The starting design was an 87-residue minibinder that laid its second and third helices against HisH, a subunit of bacterial imidazole glycerol phosphate synthase.

Target sequence: MIAIIKYKAGNIASVSNALDRLGAHYYFAQSAQELESAKAVIFPGVGHAKTAMDSLKELGIDEWLKTTRKPVLGICVGMQLMYEGSTEGDTKGLGIIPGYLKKFDSEIDKVPHMGWNTIKKLKEHHLIHGLEDKKHLYFVHSFYAPVSEYTIAEGNYITPFSAVVAKDNFMGVQFHPEKSGSVGSKVLQNFLDLVYSQKK

Starting binder sequence: MLQYIIPVIPIIIKFIKYLKSGGKEKRRLHKEVYDDVFDLMDEYNDDKDRVEDKIKASKGKDRKELKKEYRLIVILGQVLVMIQDNL

This is the structural model for those sequences.
């Protein structure tokens, strides 16, 4: 069973609808104890990084996330919180992935980056198996993680940024796979396949 | 340009009906609207890819018109996301 973290910054309805379409079995978790029962965790997020971190700390989930060996997929803000910090509200993150989030330069183009955009694969990884480079995924974010050794696929808006990241059992996507049609569903299916050792 | 707008109209109509419904009918409409949005997102994804390729092969006035077409598809795709978010 997959656990979806239910906290103040999570948009769990969209993730639930996407998993339902895939025929996946999941439950909502609001504590470390509930998370420990899962085979893997989806860590969604929208809104402000500080509010999201405060909610995780209130639930005691922040400490569990830092130490779990279960597969974790962070979505949007969920991915960003895996980093050391963000200039958004001067927020200290989970510190799982080295680096800091930066804000896009609004002097160059509109901020937030909002709309459909493509990604470029930099490395092979199970999470993006079968994704075509020219297909579009839905993005909405003002902050980005610079490209690093943990970047599996990059996006390009104003500057190159990390669209897909991985470090050990932690995976992250900056786009919203739950809002990206079949292309996004492929990413979610790949995560499920990785967890259950299934192909398809 | 109208080819992109026209398919959204029946989805919006069905979404309004969903908002006014309850019980078993609401669950049925939820699935129907979700599936319609999902399918149109995929069609727009193919359209964006095709138009983007045309932009790369174009110049001047033609490129400017193709960029307008691309922006329309993106905007309509955002409308689809908004509908999905309210299901």

Helix 2 ran from target N17 and R21, past G181 and S182, to the target's K134–H136 loop. Helix 3 met target strand residues M114 and Y138, along with H136, E178 and K179. All structures and binding outcomes described here are computational estimates, and none has been measured.

## Variant 1: F38M

Binder F38, on helix 2, rested against target R21, G181 and S182. With methionine there, the design was predicted to bind more weakly. M38 still reached R21 and G181 but not S182, suggesting that a flexible chain covered this patch less well than the ring.

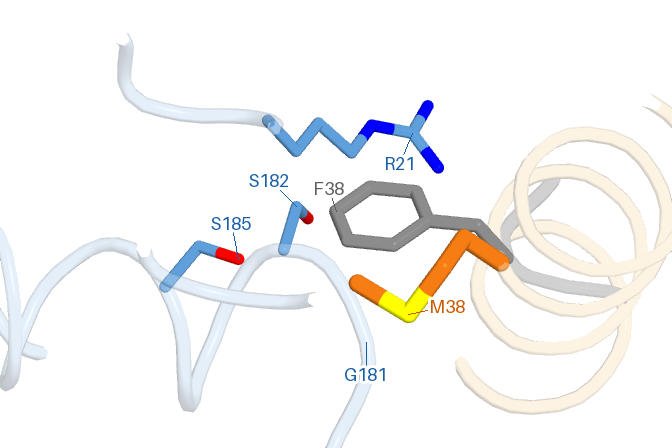
F38M beside target R21, G181, S182 and S185, with the old side chain gray, the new one orange and target residues blue. Only one of the repeated predictions is pictured each time, with dashes for its possible hydrogen bonds; the text follows the consensus of the predictions, so the two can differ.

## Variant 2: D49S

Farther along helix 2, D49 lay against target K134. Serine brought a predicted gain, and this variant became the working design. S49 hydrogen-bonded to the K134 backbone, which a small hydroxyl may approach more easily than a carboxylate. Binder E52 also gained a hydrogen bond to target H136, while binder Q84 lost its bond to the target E178 backbone.

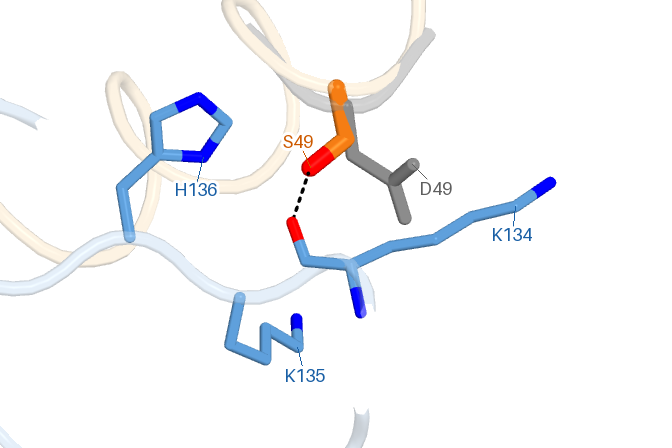
D49S with target K134, K135 and H136.

## Variant 3: N45H

N45, on helix 2, touched target K135 and H136 and hydrogen-bonded to the H136 backbone. The modelled interface deteriorated sharply with histidine. H45 met target W116 instead, and binder S49 and D53 lost their polar links to target K134. The ring probably could not reproduce the amide's fit against this loop.

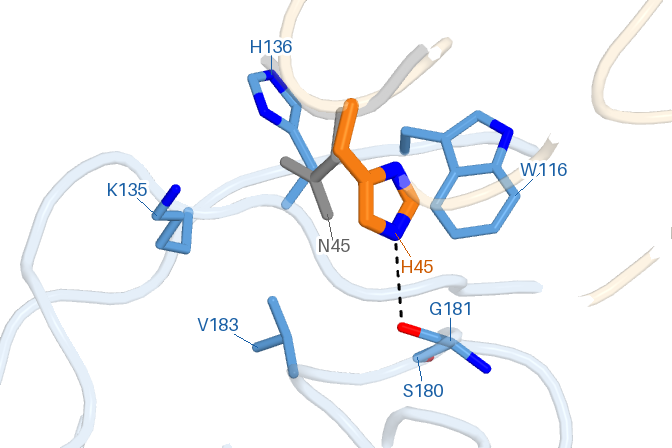
N45H with nearby target residues, including W116, K135 and H136.

## Variant 4: F38E

Glutamate replaced the binder ring that covered target R21, G181 and S182. The predicted loss was large. E38 retained only G181 of these and added a hydrogen bond to target S185, while binder K31 came close to the like-charged R21. In this background, the new bond apparently could not offset lost packing and possible repulsion.

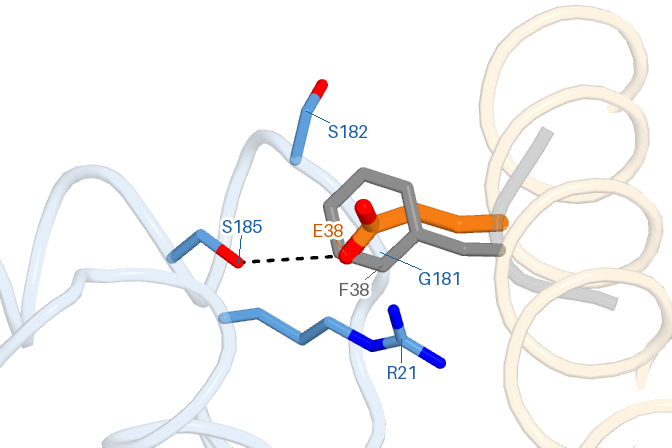
F38E with target R21, G181, S182 and S185.

## Variant 5: Y34R

In the working design, Y34 of helix 2 leaned on target N17 and R21. Arginine made the modelled interaction weaker. R34 gave up that packing and placed a positive charge near R21, which likely outweighed the return of binder Q84's bond to target E178.

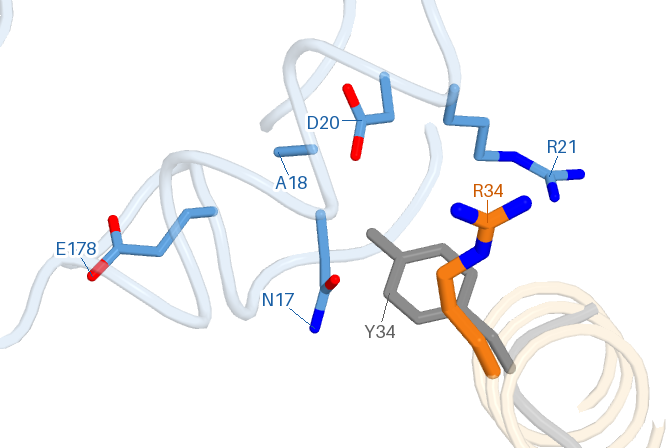
Y34R with surrounding target residues, including N17 and R21.

## Variant 6: F38Y

This mutation added a hydroxyl to the binder ring lying over target R21, G181 and S182. Predicted binding was about the same, and F38 stayed. Y38 preserved those contacts and hydrogen-bonded to target S185, a bond that may only have repaid the cost of taking the hydroxyl out of water.

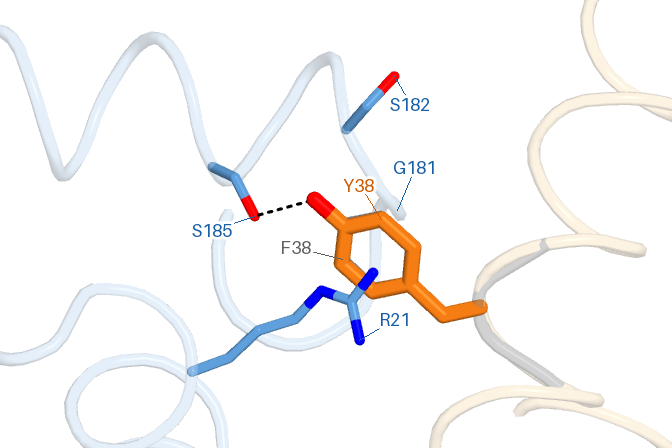
F38Y with target R21, G181, S182 and S185.

## Variant 7: L87H

The binder's terminal residue, L87, only grazed target N17. The histidine variant was predicted to bind much more weakly. H87 made no lasting contact with the target, and the contacts do not explain so large an effect.

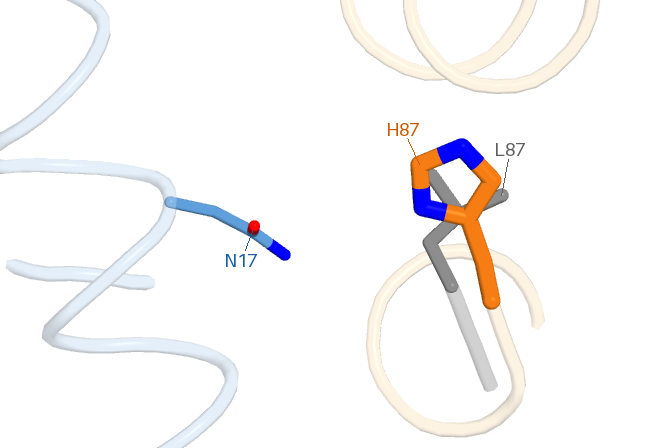
L87H near target N17.

## Variant 8: V81L

V81, on helix 3, sat against target W116 and Y138. Leucine caused a large predicted loss. L81 kept both neighbours and added target K179, while W116 gained contacts with binder V74 and Q78 but lost binder M41. The extra bulk may have shifted the way both helices sat around the tryptophan.

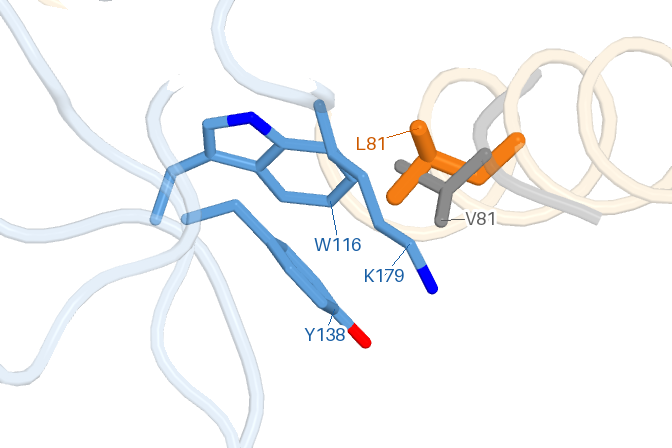
V81L with target W116, Y138 and K179.

## Variant 9: K48L

K48, on helix 2, lay across target W116 and H136. The modelled interface improved with leucine, and K48L joined D49S in the working design. L48 touched the same rings, which probably favored a compact nonpolar neighbour over a charged one. Binder V81 regained target K179 and binder Q84 its bond to target E178, while binder E52 lost its bond to H136.

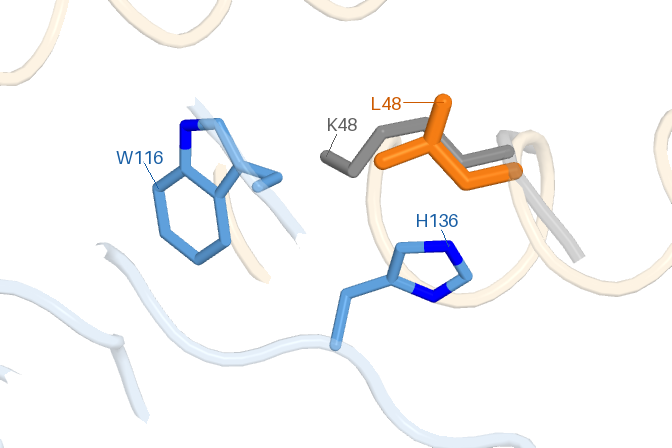
K48L with target W116 and H136.

## Variant 10: V81M

Binder V81 now contacted target Y138 and K179. With methionine, the modelled interaction became much weaker. M81 also reached target W116, and binder E52 bonded to target H136 again. However, binder Y70 and Q78 lost their hydrogen bonds to target H136 and M114, and binder M41 left target G181. As with leucine, a larger side chain seemed to disturb the fit elsewhere.

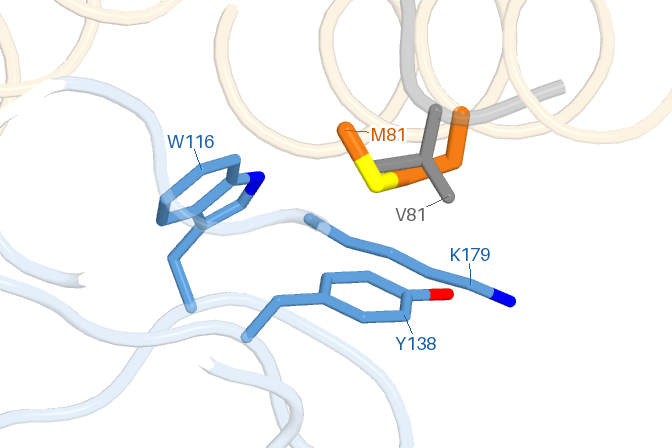
V81M with target W116, Y138 and K179.

## Variant 11: V74N

V74, on helix 3, made only glancing contact with target G115 and W116. The asparagine variant was predicted to bind more tightly and became the working design. N74 settled against W116 and hydrogen-bonded to its backbone, and the backbone of binder G77 also bonded to W116. Binder Q78 traded its hydrogen bond to target M114 for packing. The amide likely supplied a polar partner for the target strand, which valine could not do.

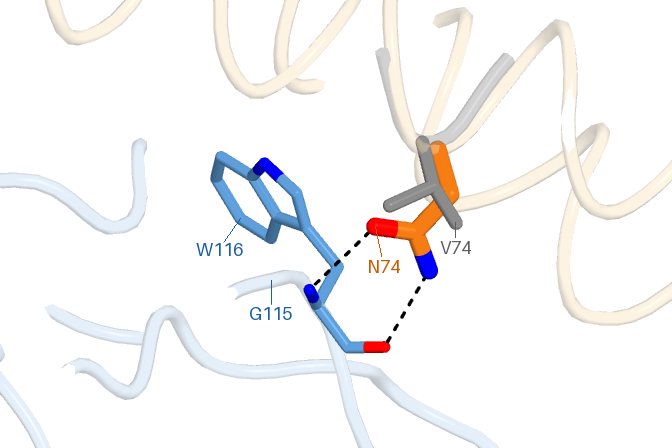
V74N with target G115 and W116.

## Variant 12: F38E

Binder F38, still against target R21, G181 and S182, was changed to glutamate in the updated working design. Predicted binding hardly changed, and the mutation was not kept. E38 held R21 as well as G181, and binder Y34 also met R21, although binder M41 and Q84 lost their links to target K179 and E178. Better coverage of R21, or support from L48 and N74, may explain the contrast with variant 4.

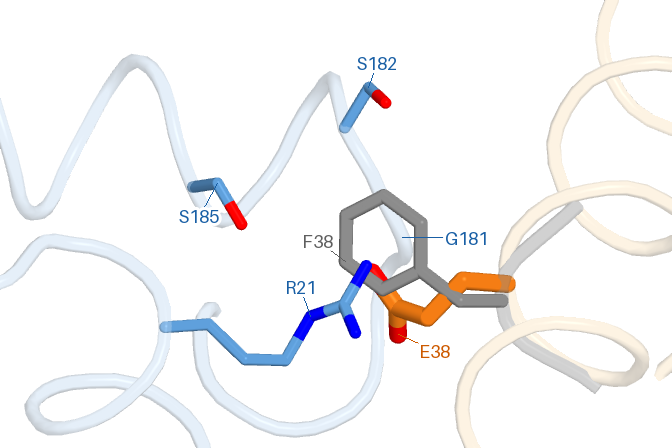
F38E with target R21, G181, S182 and S185.

## Variant 13: H30Q

H30, on helix 2, brushed target N17. Glutamine left the modelled interaction about as strong as before and was not retained. Q30 had no persistent target contact, suggesting that little depended on this edge position.

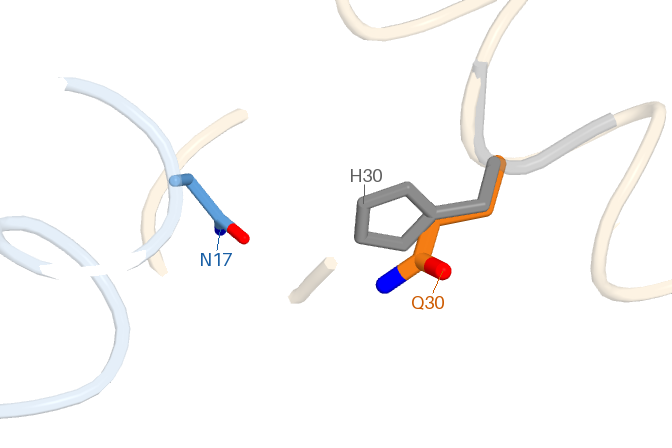
H30Q near target N17.

## Variant 14: G77L

G77, on helix 3, hydrogen-bonded through its backbone to target W116. Leucine gave neither a clear predicted gain nor a loss, so glycine remained. L77 lay against W116 in place of that bond, while binder L48 lost contact with W116 and binder Q84 lost its bond to target E178. The changes plausibly cancelled.

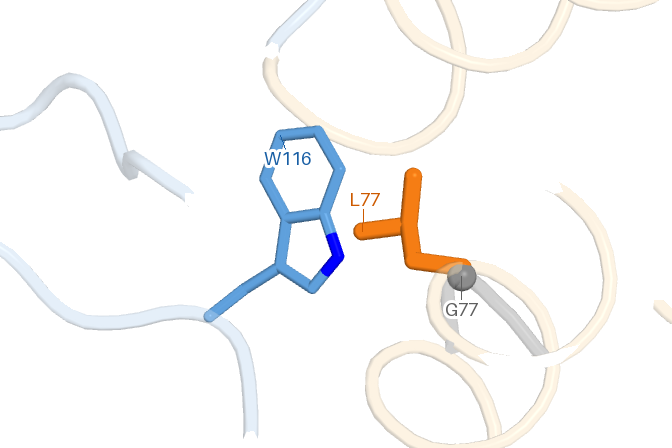
G77L beside target W116.

## Variant 15: D46L

D46, on helix 2, formed a salt bridge with target K135. The leucine variant was predicted to bind about equally well and was not carried forward. L46 scarcely reached K135, so the bridge probably contributed little, as is common for ion pairs open to water.

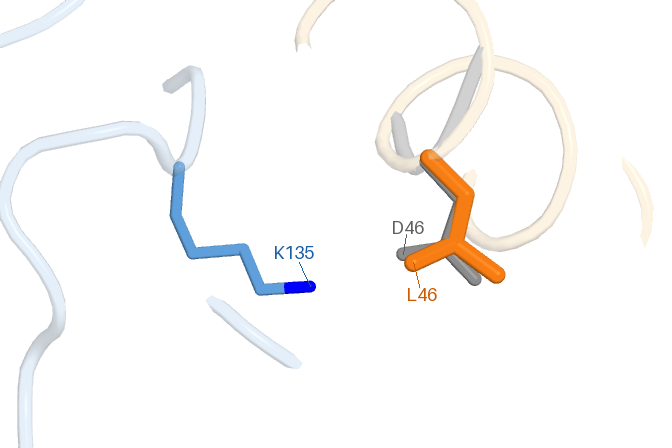
D46L beside target K135.

## Variant 16: H30F

Phenylalanine replaced binder H30, which lightly touched target N17. The modelled interface was no better or worse, and histidine stayed. F30 likewise only skimmed N17, apparently too distant for useful packing.

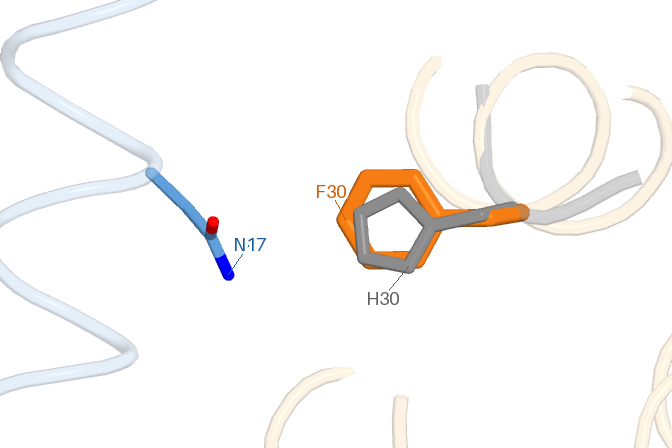
H30F near target N17.

## Variant 17: D39I

D39, on helix 2, had marginal contact with target R21. Predicted binding held steady with isoleucine, leaving the working design unchanged. I39 made no consistent target contact, as would be expected of a peripheral position.

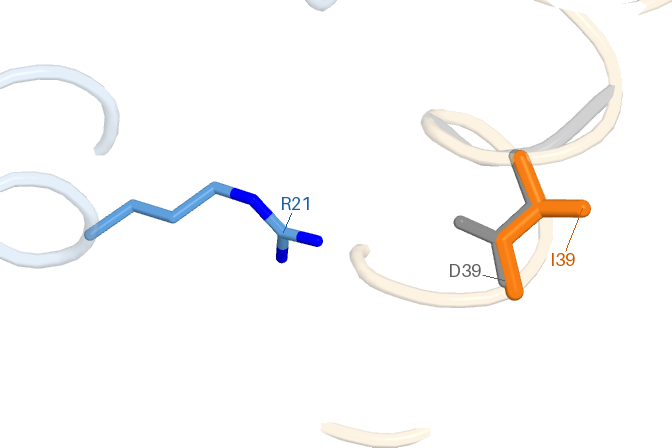
D39I near target R21.

## The final design

The best design overall was K48L+D49S+V74N. It had a confidently modelled interface and was predicted to bind much more tightly than the start.

Final binder sequence: MLQYIIPVIPIIIKFIKYLKSGGKEKRRLHKEVYDDVFDLMDEYNDDLSRVEDKIKASKGKDRKELKKEYRLINILGQVLVMIQDNL

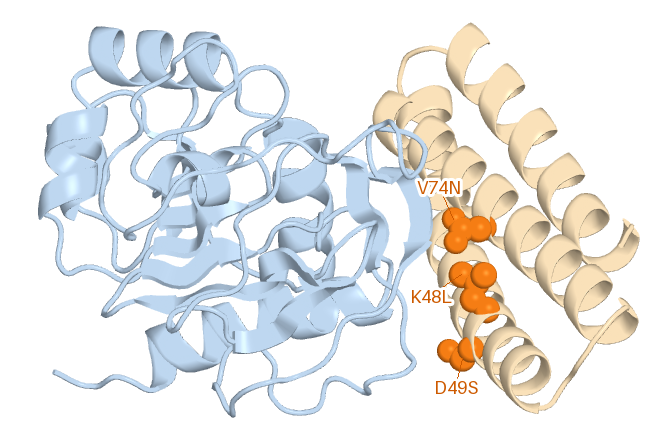
The final complex, with the target pale blue, the binder pale orange and side chains that differ from the start as orange spheres.

## What the target wants from a binder

The predictions favor small polar side chains that hydrogen-bond to the target backbone: binder N45 to H136, S49 to K134 and N74 to W116. Beside these, they favor nonpolar leucine at binder position 48, against target W116 and H136, and compact valine at 81. Binder M41, D42 and Y70 and the salt bridges of D35, D53 and D85 also belonged to the final interface, but were never varied.

Near target R21, aromatic residues at binder positions 34 and 38 were the most dependable. Phenylalanine and tyrosine served alike at 38, whereas methionine gave a predicted loss and glutamate was tolerated in only one of two backgrounds. The predictions argue against a positive charge at binder position 34, histidine at 45, larger side chains at 81 and, for unclear reasons, histidine at 87. Binder positions 30, 39, 46 and 77 accepted the mutations tried, with no predicted benefit.